The target is an Arm DNA-binding domain-containing protein from Neisseriales.

Target sequence: MPLTKLEVDKAKPKDDGKIAKIADGLGLSLWVMPNGAKYWRFKYRWAEKEKSLALGVYPEVSLKAARTKRDEARRILSSGTDPSLQRQNDKLARKMAEKKQL

Starting minibinder: YRRVLRRLKSPRLRRLFRRTMRRLGRAGSFEEIPEILPEGLMALMNEDMSDEEADDAVGAIVREARRVRRRVARAQ

A model of the two together, with the target as the first chain:
Amino acid sequence: MPLTKLEVDKAKPKDDGKIAKIADGLGLSLWVMPNGAKYWRFKYRWAEKEKSLALGVYPEVSLKAARTKRDEARRILSSGTDPSLQRQNDKLARKMAEKKQL
Amino acid sequence: YRRVLRRLKSPRLRRLFRRTMRRLGRAGSFEEIPEILPEGLMALMNEDMSDEEADDAVGAIVREARRVRRRVARAQ
Repeated sequence: MPLTKLEVDKAKPKDDGKIAKIADGLGLSLWVMPNGAKYWRFKYRWAEKEKSLALGVYPEVSLKAARTKRDEARRILSSGTDPSLQRQNDKLARKMAEKKQL
Repeated sequence: YRRVLRRLKSPRLRRLFRRTMRRLGRAGSFEEIPEILPEGLMALMNEDMSDEEADDAVGAIVREARRVRRRVARAQ
């Protein structure tokens, strides 16, 4: 079942020191750290391996924003590109552009 | 600690994990742990990694924080 904002707000860490992973759907999950911090992750498969893309921290990234980011990552994946690699390439390209603009 | 470090595939992940573990190991007071732990977890969670890598790294960090808390408690 998709998450509600209330469920995101009330999500609690596990007592055993492990990450609590609560699915919204279509690869998006809320990860609750043992210290209570909440992060958005997108789980997908690439080259026969499971991968997880960092989508940001709740509440800075809202449930709605996380879903938008998940949908974008899904579009990139369906086009045949690894969303994690594309993010890293975009970050590198920005750093190179910044160096040229000294 | 060594086993988890070896399983992290990225040099960046390994550096972030190693830094957090070393800072926790040096902590001498209860107050230092809540400064170190959130910073270390946040740095790791900004990185793309497998679920297994995340579980291993977070688990090791939490275990170290608990170990350090016990050590500090005994010293008081």

The structures and binding effects here may be plausible, but all are computed, not measured.

Q: P38A replaces a proline in the binder's third helix that grazes the target's N35. Does predicted binding go up, down or stay flat?

A: Up, by a lot. Alanine grazes N35 just as proline does, and the binder's V58 gains a contact with the target's M33. That hardly explains so large a gain. More likely, alanine steadies the helix by supplying the backbone NH that proline lacks. This variant becomes the incumbent.

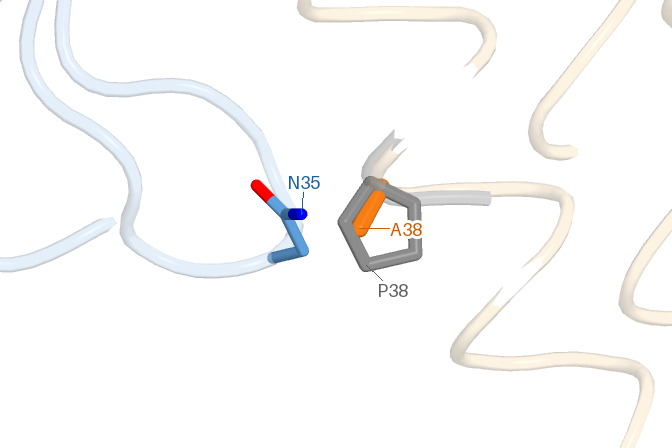
P38A beside the target's N35, with the old side chain in gray, the new one in orange and target residues in blue. In every panel, a dashed line is a polar contact in that particular model; the description keeps to bonds found in a majority of the models.

Q: Next come D48S, S50N, V58F and R66K. The binder's loop residue D48 touches the target's L53, hydrogen-bonds to its S84 and A54 backbone, and forms a salt bridge with its R87. S50 brushes the target's E50, V58 rests against its I19, M33 and P34, and R66 skims its D15 to G17. Is this variant predicted to outperform the incumbent?

A: No, it underperforms badly, and the model cannot place it on the target with confidence. Losing the charge at 48 or crowding position 58 could be responsible, but there are no reliable contacts to judge by.

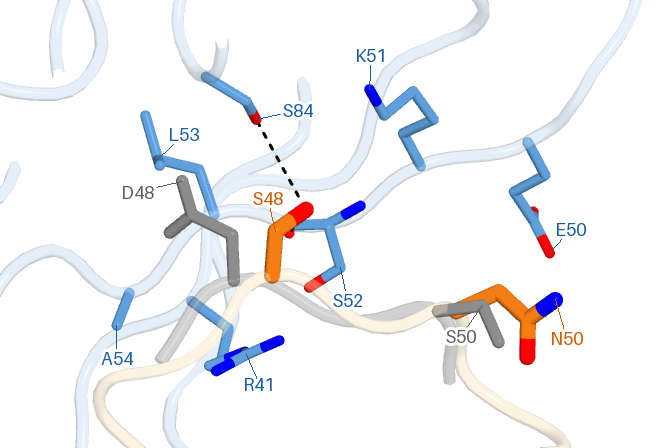
D48S and S50N with the target's R41, E50 to A54 and S84.

Q: The binder's L37, in helix 3, lightly touches the target's N35. Could you check whether L37M makes a stronger predicted partner?

A: No, an equivalent one. Methionine makes the same glancing contact, so either greasy side chain seems to serve. The incumbent stays.

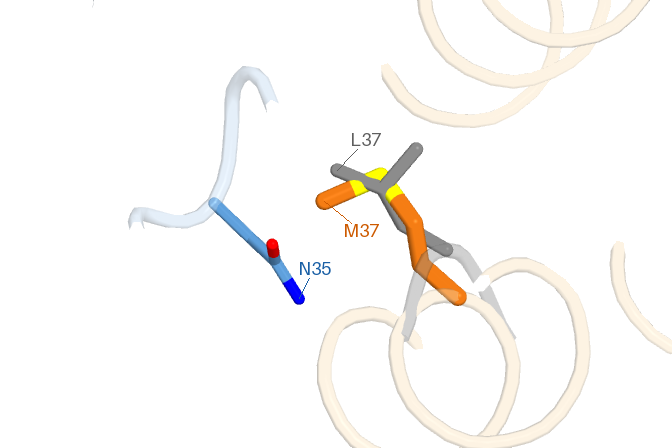
L37M beside the target's N35.

Q: The binder's K9 has no steady target contact, while its D51, in helix 4, leans on the target's W31 and forms salt bridges with K21 and K43. Do K9E and D51E disrupt the modelled association?

A: No, they promote it, and both carry forward. E51 keeps the salt bridges and the W31 contact and also lies against K21, although it comes near the target's like-charged E50. E9 brushes the target's K49, and V58 loses the target's M33. The longer acid may fit between the lysines more comfortably, but either change could account for the gain.

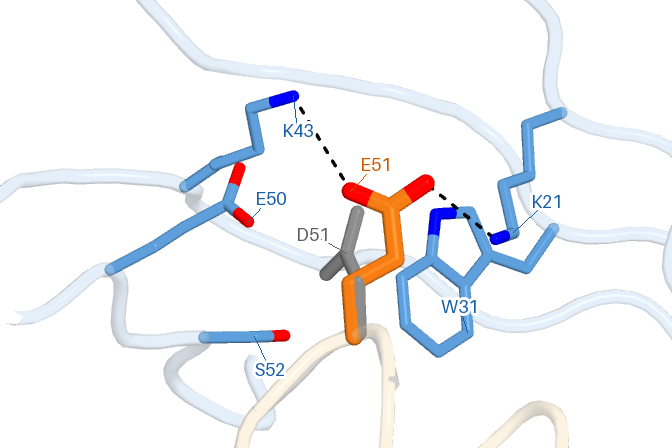
D51E among the target's K21, W31, K43, E50 and S52.

Q: Now take E47D, E51D, D55E and R66W. The binder's E47 makes a backbone hydrogen bond to the target's R41, E51 pairs with its K21 and K43, D55 also pairs with K21, and R66 hydrogen-bonds to its D15 backbone. Is predicted binding up, down or flat?

A: Sharply down. D47 keeps the backbone bond, D51 keeps its salt bridges, and E55 holds K21 while reaching the target's I19. W66 trades its hydrogen bond for contact with the target's D16 and G17. Elsewhere, the binder's M49 loses a backbone bond to the target's S52, and D48 fits less closely against the target's S84. A disturbed binder loop may be the cost, though no single change can be blamed.

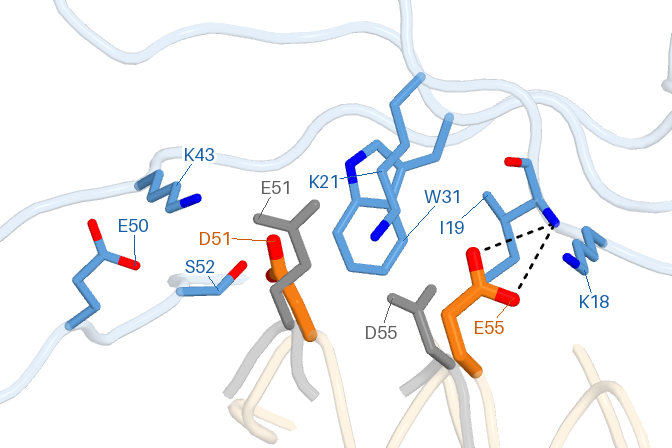
E51D and D55E near the target's I19, K21, W31 and K43.

Q: The binder's A38 just reaches the target's N35. Is it correct to say that A38Q beats the incumbent in predicted binding?

A: Incorrect; it is on par and is not kept. Glutamine only grazes N35 too. Since two quite different helix-friendly residues do equally well, the earlier gain probably comes from removing proline.

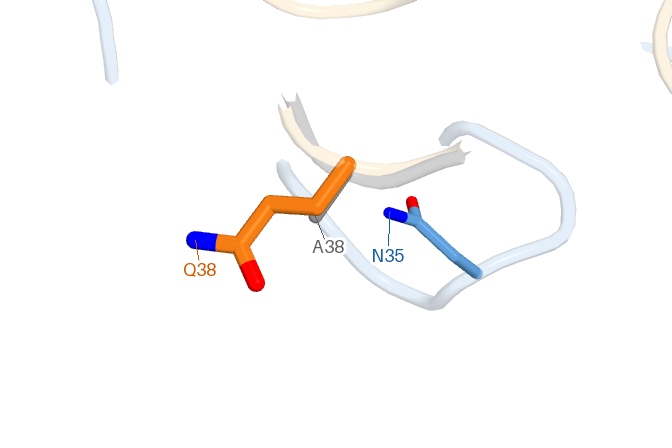
A38Q beside the target's N35.

Q: The next variant combines Y1W, M42H, N46M and A57M. The binder's Y1 and A57 have no steady target contact, while in helix 3, M42 skims the target's Y39 and N46 skims its A54. Should the target find this a stronger partner?

A: Yes, it is predicted to be stronger, and all four changes join the incumbent. H42 hydrogen-bonds to the target's Y39 and nestles against Y39 and V57, while M46 covers its Y39 and G56. W1 and M57 make no steady contact. The binder's E51 and V62 settle against the target's K43 and G17, respectively, though M49 loses a backbone bond to the target's R41. Fuller burial of Y39 is a plausible reason, but the changes are not tested separately.

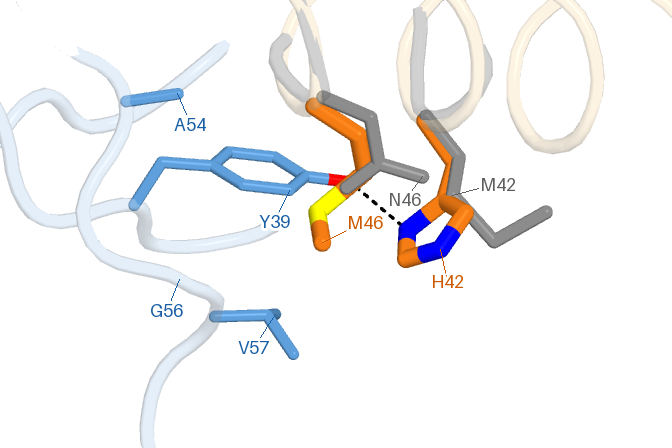
M42H and N46M with the target's Y39, A54, G56 and V57.

Q: E9Y, E47N, D48N and E51N remove four binder acids. In the incumbent, E9 pairs with the target's K49, D48 with R87, and E51 with K21 and K43, while E47 bonds to R41 through the backbone. Do they disrupt the predicted association?

A: Yes, it weakens. Y9 has no steady contact, N48 keeps the target's L53 and A54 but loses S84 and R87, and N51 touches the target's W31 and E50 without any salt bridge. N47 retains its backbone bond. Neutral side chains probably complement this basic surface less well, though the loss cannot be assigned to one site.

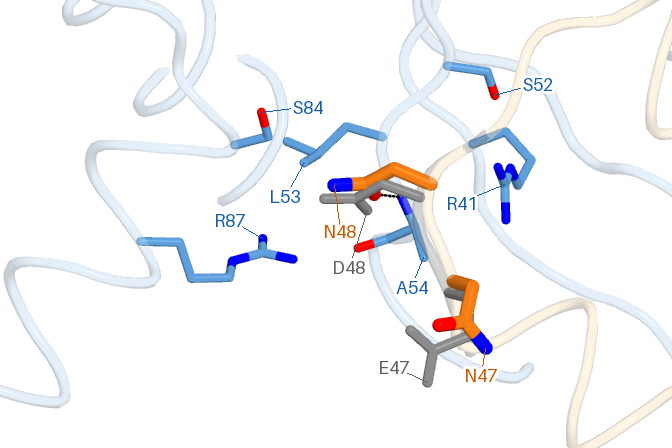
D48N and E47N with the target's R41, S52 to A54, S84 and R87.

Q: E47Q alone neutralizes the binder loop residue whose backbone bonds to the target's R41. Up, down or flat for predicted binding?

A: Flat, so the incumbent stays. Glutamine keeps the bond, as aspartate and asparagine do. This position appears to work through its main chain, with no need for a charge.

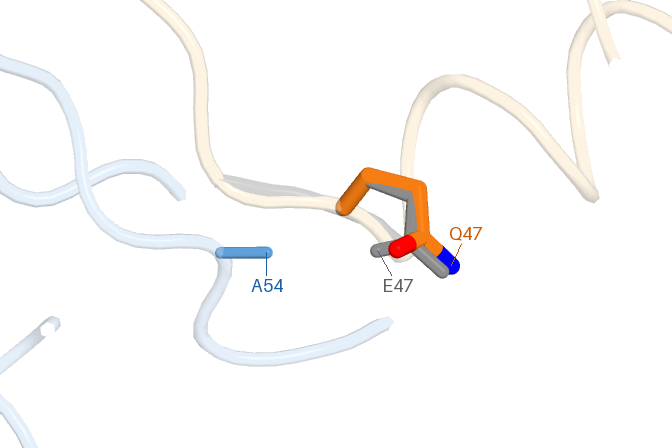
E47Q near the target's A54.

Q: The binder's own P34, in helix 3, makes no steady target contact. Is P34A predicted to outperform the incumbent?

A: No, the two are level, and the change is dropped. Alanine makes no steady contact either. Unlike position 38, this one lies near the start of the helix, where proline is usually easy to accommodate.

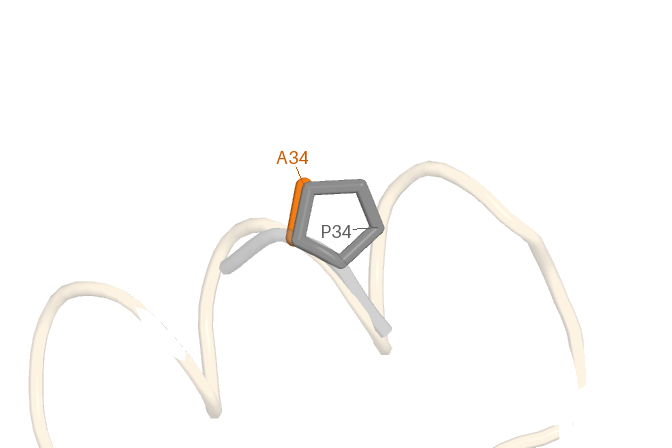
P34A in the binder, with no target residue close enough to draw.

Q: Consider M45W, D48W, M49E and D55Q. The binder's M45 lies across the target's W31, M33 and Y39, with a backbone bond to R41. D48 engages the target's L53, A54, S84 and R87, M49 shares a backbone bond with its S52, and D55 pairs with its K21. Is this a stronger partner in the prediction?

A: No, a weaker one. W45 shifts toward the target's A54, G56 and V57, while W48 abandons the aspartate's partners and takes over the patch M45 held. E49 keeps its backbone bond, but Q55 swaps the salt bridge for contacts with the target's I19. The binder's H42 also loses its bond to Y39, and E9 its bridge to K49. The bulky rings seem to rearrange the interface at the expense of polar contacts.

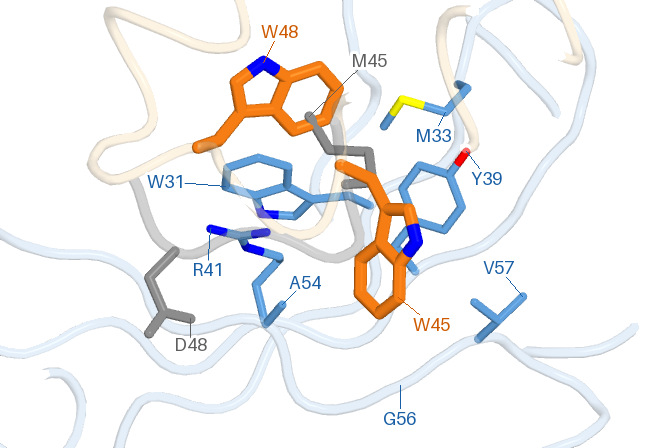
M45W and D48W around the target's W31, M33, Y39 and R41.

Q: In helix 4, the binder's A54 sits against the target's W31, and D55 forms its salt bridge with K21. Are A54Y and D55L expected to disrupt association?

A: Yes, severely. Y54 spreads over the target's I19, K21 and W31, while L55 has no steady contact. The binder's H42, M46 and E51 stop resting against the target's V57, G56 and K21, respectively. Tyrosine may wedge the surfaces apart, and the lost salt bridge may add to the damage.

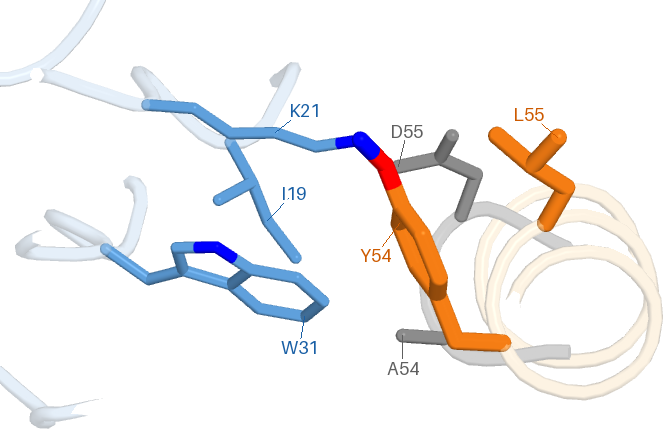
A54Y and D55L with the target's I19, K21 and W31.

Q: D55E lengthens the binder acid paired with the target's K21, and V62I enlarges a side chain touching the target's G17 and P34. Which way does predicted binding move, if at all?

A: It stays flat, and neither change is kept. E55 holds the salt bridge, lies along the target's I19 and K21, and hydrogen-bonds to the I19 backbone. I62 keeps valine's partners. The extra contacts bring no evident benefit, but they suggest D55E is not by itself behind the earlier steep drop that includes it.

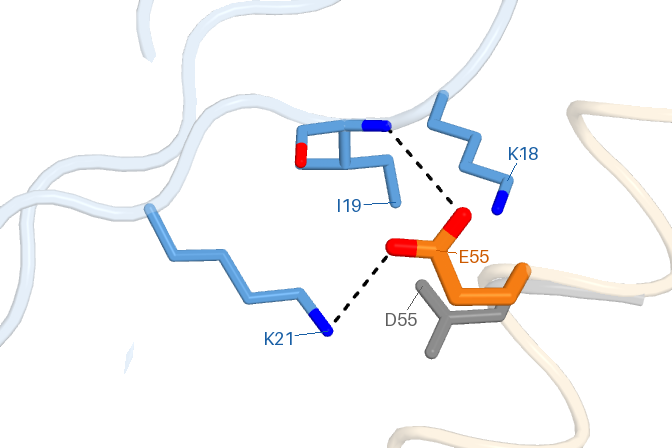
D55E beside the target's K18, I19 and K21.

Q: Next are E9L, D48N, A54G and V62A. The binder's E9 pairs with the target's K49, D48 holds its L53, A54, S84 and R87, binder A54 meets its W31, and V62 meets its G17 and P34. Would it be correct to predict that this variant outperforms the incumbent?

A: Incorrect; it performs on par, and the incumbent stays. L9 loses K49, N48 keeps only the target's L53 and A54, G54 skims I19 and W31, and A62 retains just G17. The contacts don't explain why so much can go at no cost. The salt bridges at 9 and 48 look dispensable, which points toward E51N in the earlier variant that removes four acids.

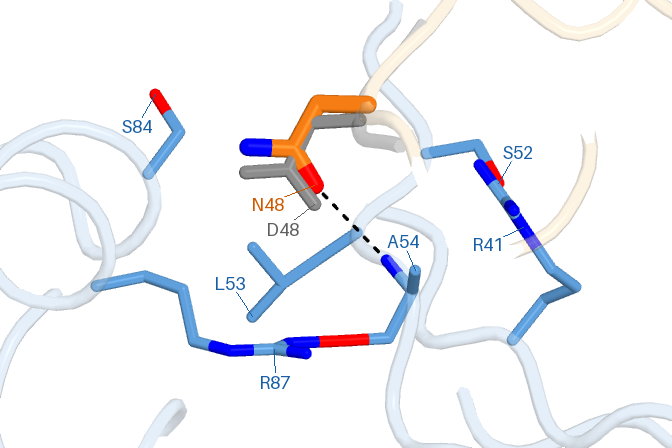
D48N with the target's R41, S52 to A54, S84 and R87.

Q: The binder's M45 covers the target's W31, M33 and Y39, and its E51 pairs with the target's K21 and K43. Could you check whether M45I with E51R gives a stronger predicted partner?

A: No, a far weaker one. I45 keeps methionine's contacts. R51 finds a salt bridge with the target's E50, but gives up those to the lysines and puts positive charge beside K43. The binder's H42 and D48 also loosen against the target's V57 and S84. Charge reversal is the likelier cause, although a branched residue at 45 may contribute.

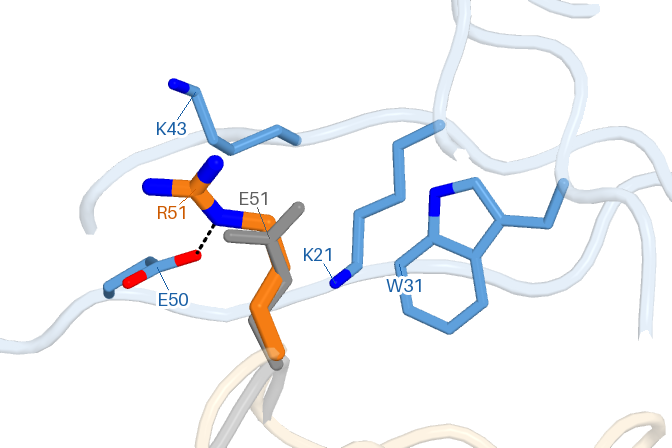
E51R among the target's K21, W31, K43 and E50.

Q: The binder's E9 pairs with the target's K49, while its L16, R22 and E35 have no steady target contact. Do E9K, L16I, R22N and E35R disrupt the modelled association?

A: No, it is essentially unaffected, and the incumbent stays. K9 sits near the like-charged K49, the other three still make no steady contact, and the binder's M46 and V62 lose the target's G56 and G17. Charge at 9 seems to matter little, which hints that D51E is the more useful half of the earlier pair.

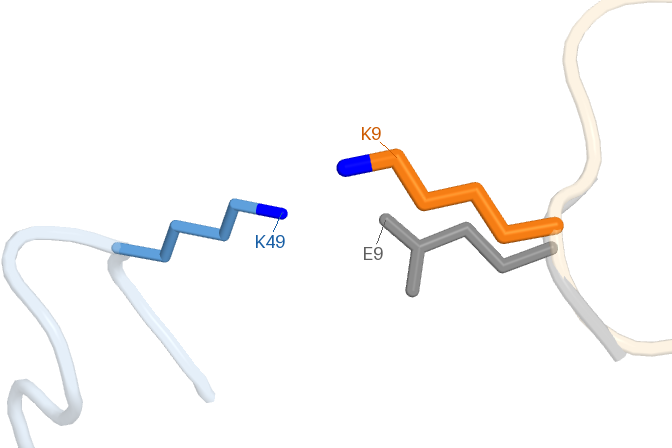
E9K beside the target's K49.

Q: L41F and V58I enlarge two hydrophobic binder residues. L41 rests on the target's M33, and V58 on its I19 and P34. Is predicted binding up, down or flat?

A: Flat, so neither carries forward. F41 extends to the target's P34 and N35, and I58 adds M33. This edge of the site apparently has room for a little more bulk without rewarding it.

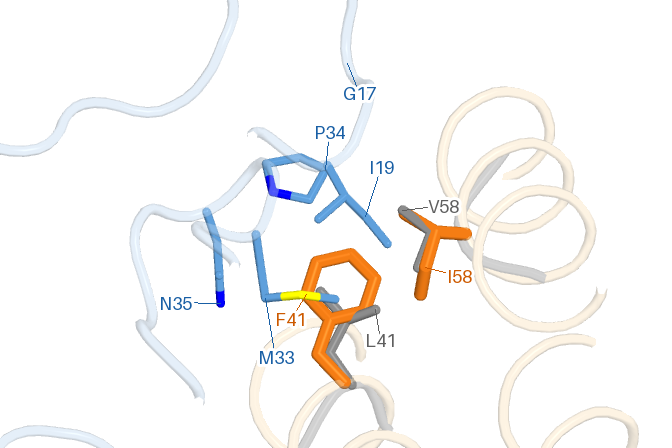
V58I and L41F with the target's G17, I19, M33, P34 and N35.

Q: A54P puts a proline in the binder's helix 4, where alanine touches the target's W31. Does it outperform the incumbent in the prediction?

A: No, it is on par and is not kept. P54 touches the target's I19 as well as W31. The binder's M49, S50 and E51 gain contacts with the target's R41, K51 and K49, respectively, while the salt bridges from E51 to K21 and from E9 to K49 disappear. Gains and losses may cancel, and a compact proline this early in a helix is often tolerated.

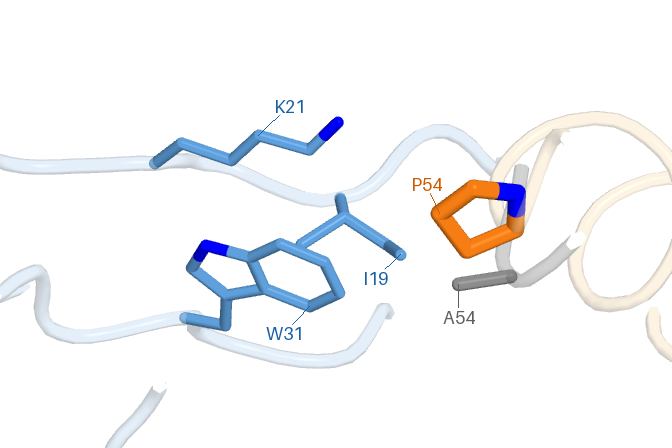
A54P with the target's I19, K21 and W31.

Q: The binder's H42 hydrogen-bonds to the target's Y39 and lies against Y39 and V57, while its V72 has no steady target contact. Do H42R and V72I give the target a stronger predicted partner?

A: No, an equivalent one, and the incumbent stays. R42 leaves Y39 and V57 for a salt bridge with the target's E60, I72 makes no steady contact, and the binder's M46 loses the target's G56. The new charge pair may offset what histidine provides.

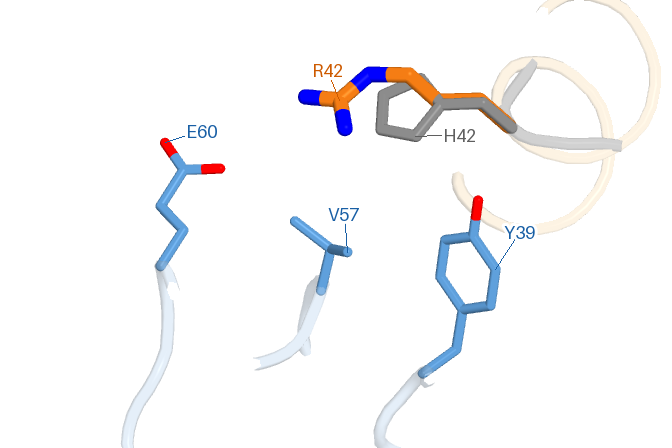
H42R with the target's Y39, V57 and E60.

The best design overall carries Y1W, K9E, P38A, M42H, N46M, D51E and A57M. It has a confidently modelled interface and is predicted to bind far better than the start.

Final sequence: WRRVLRRLESPRLRRLFRRTMRRLGRAGSFEEIPEILAEGLHALMMEDMSEEEADDMVGAIVREARRVRRRVARAQ

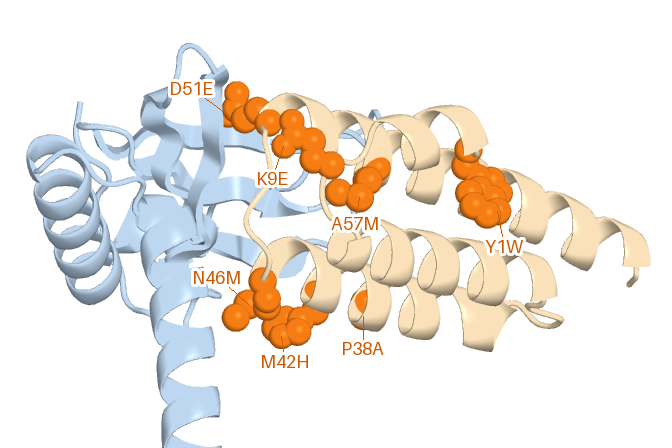
The final complex, with the target in pale blue, the binder in pale orange and side chains that differ from the start as orange spheres.

The predictions favor a binder that covers the target's W31, M33 and Y39 with hydrophobic side chains and offers acids to the lysines nearby. In helix 3, that means methionine at 45, leucine or phenylalanine at 41, and alanine or glutamine at 38. Histidine at 42 with methionine at 46 covers Y39 well, though arginine at 42 does about equally.

The binder's loop from 47 to 49 uses backbone bonds to the target's R41, A54 and S52. Aspartate at 48 adds the target's S84 and R87, but asparagine can be tolerated. In helix 4, the predictions favor an acid at 51, probably best as glutamate, facing the target's K21 and K43, and either acid at 55. They also favor a compact residue at 54 against W31 and modest aliphatic side chains at 58 and 62.

The clearest thing to avoid is proline at 38. Variants with a neutral or positive residue at 51, no acid at 55, tyrosine at 54, tryptophans at 45 and 48, phenylalanine at 58 or tryptophan at 66 also lose predicted binding, although each of these comes with other changes.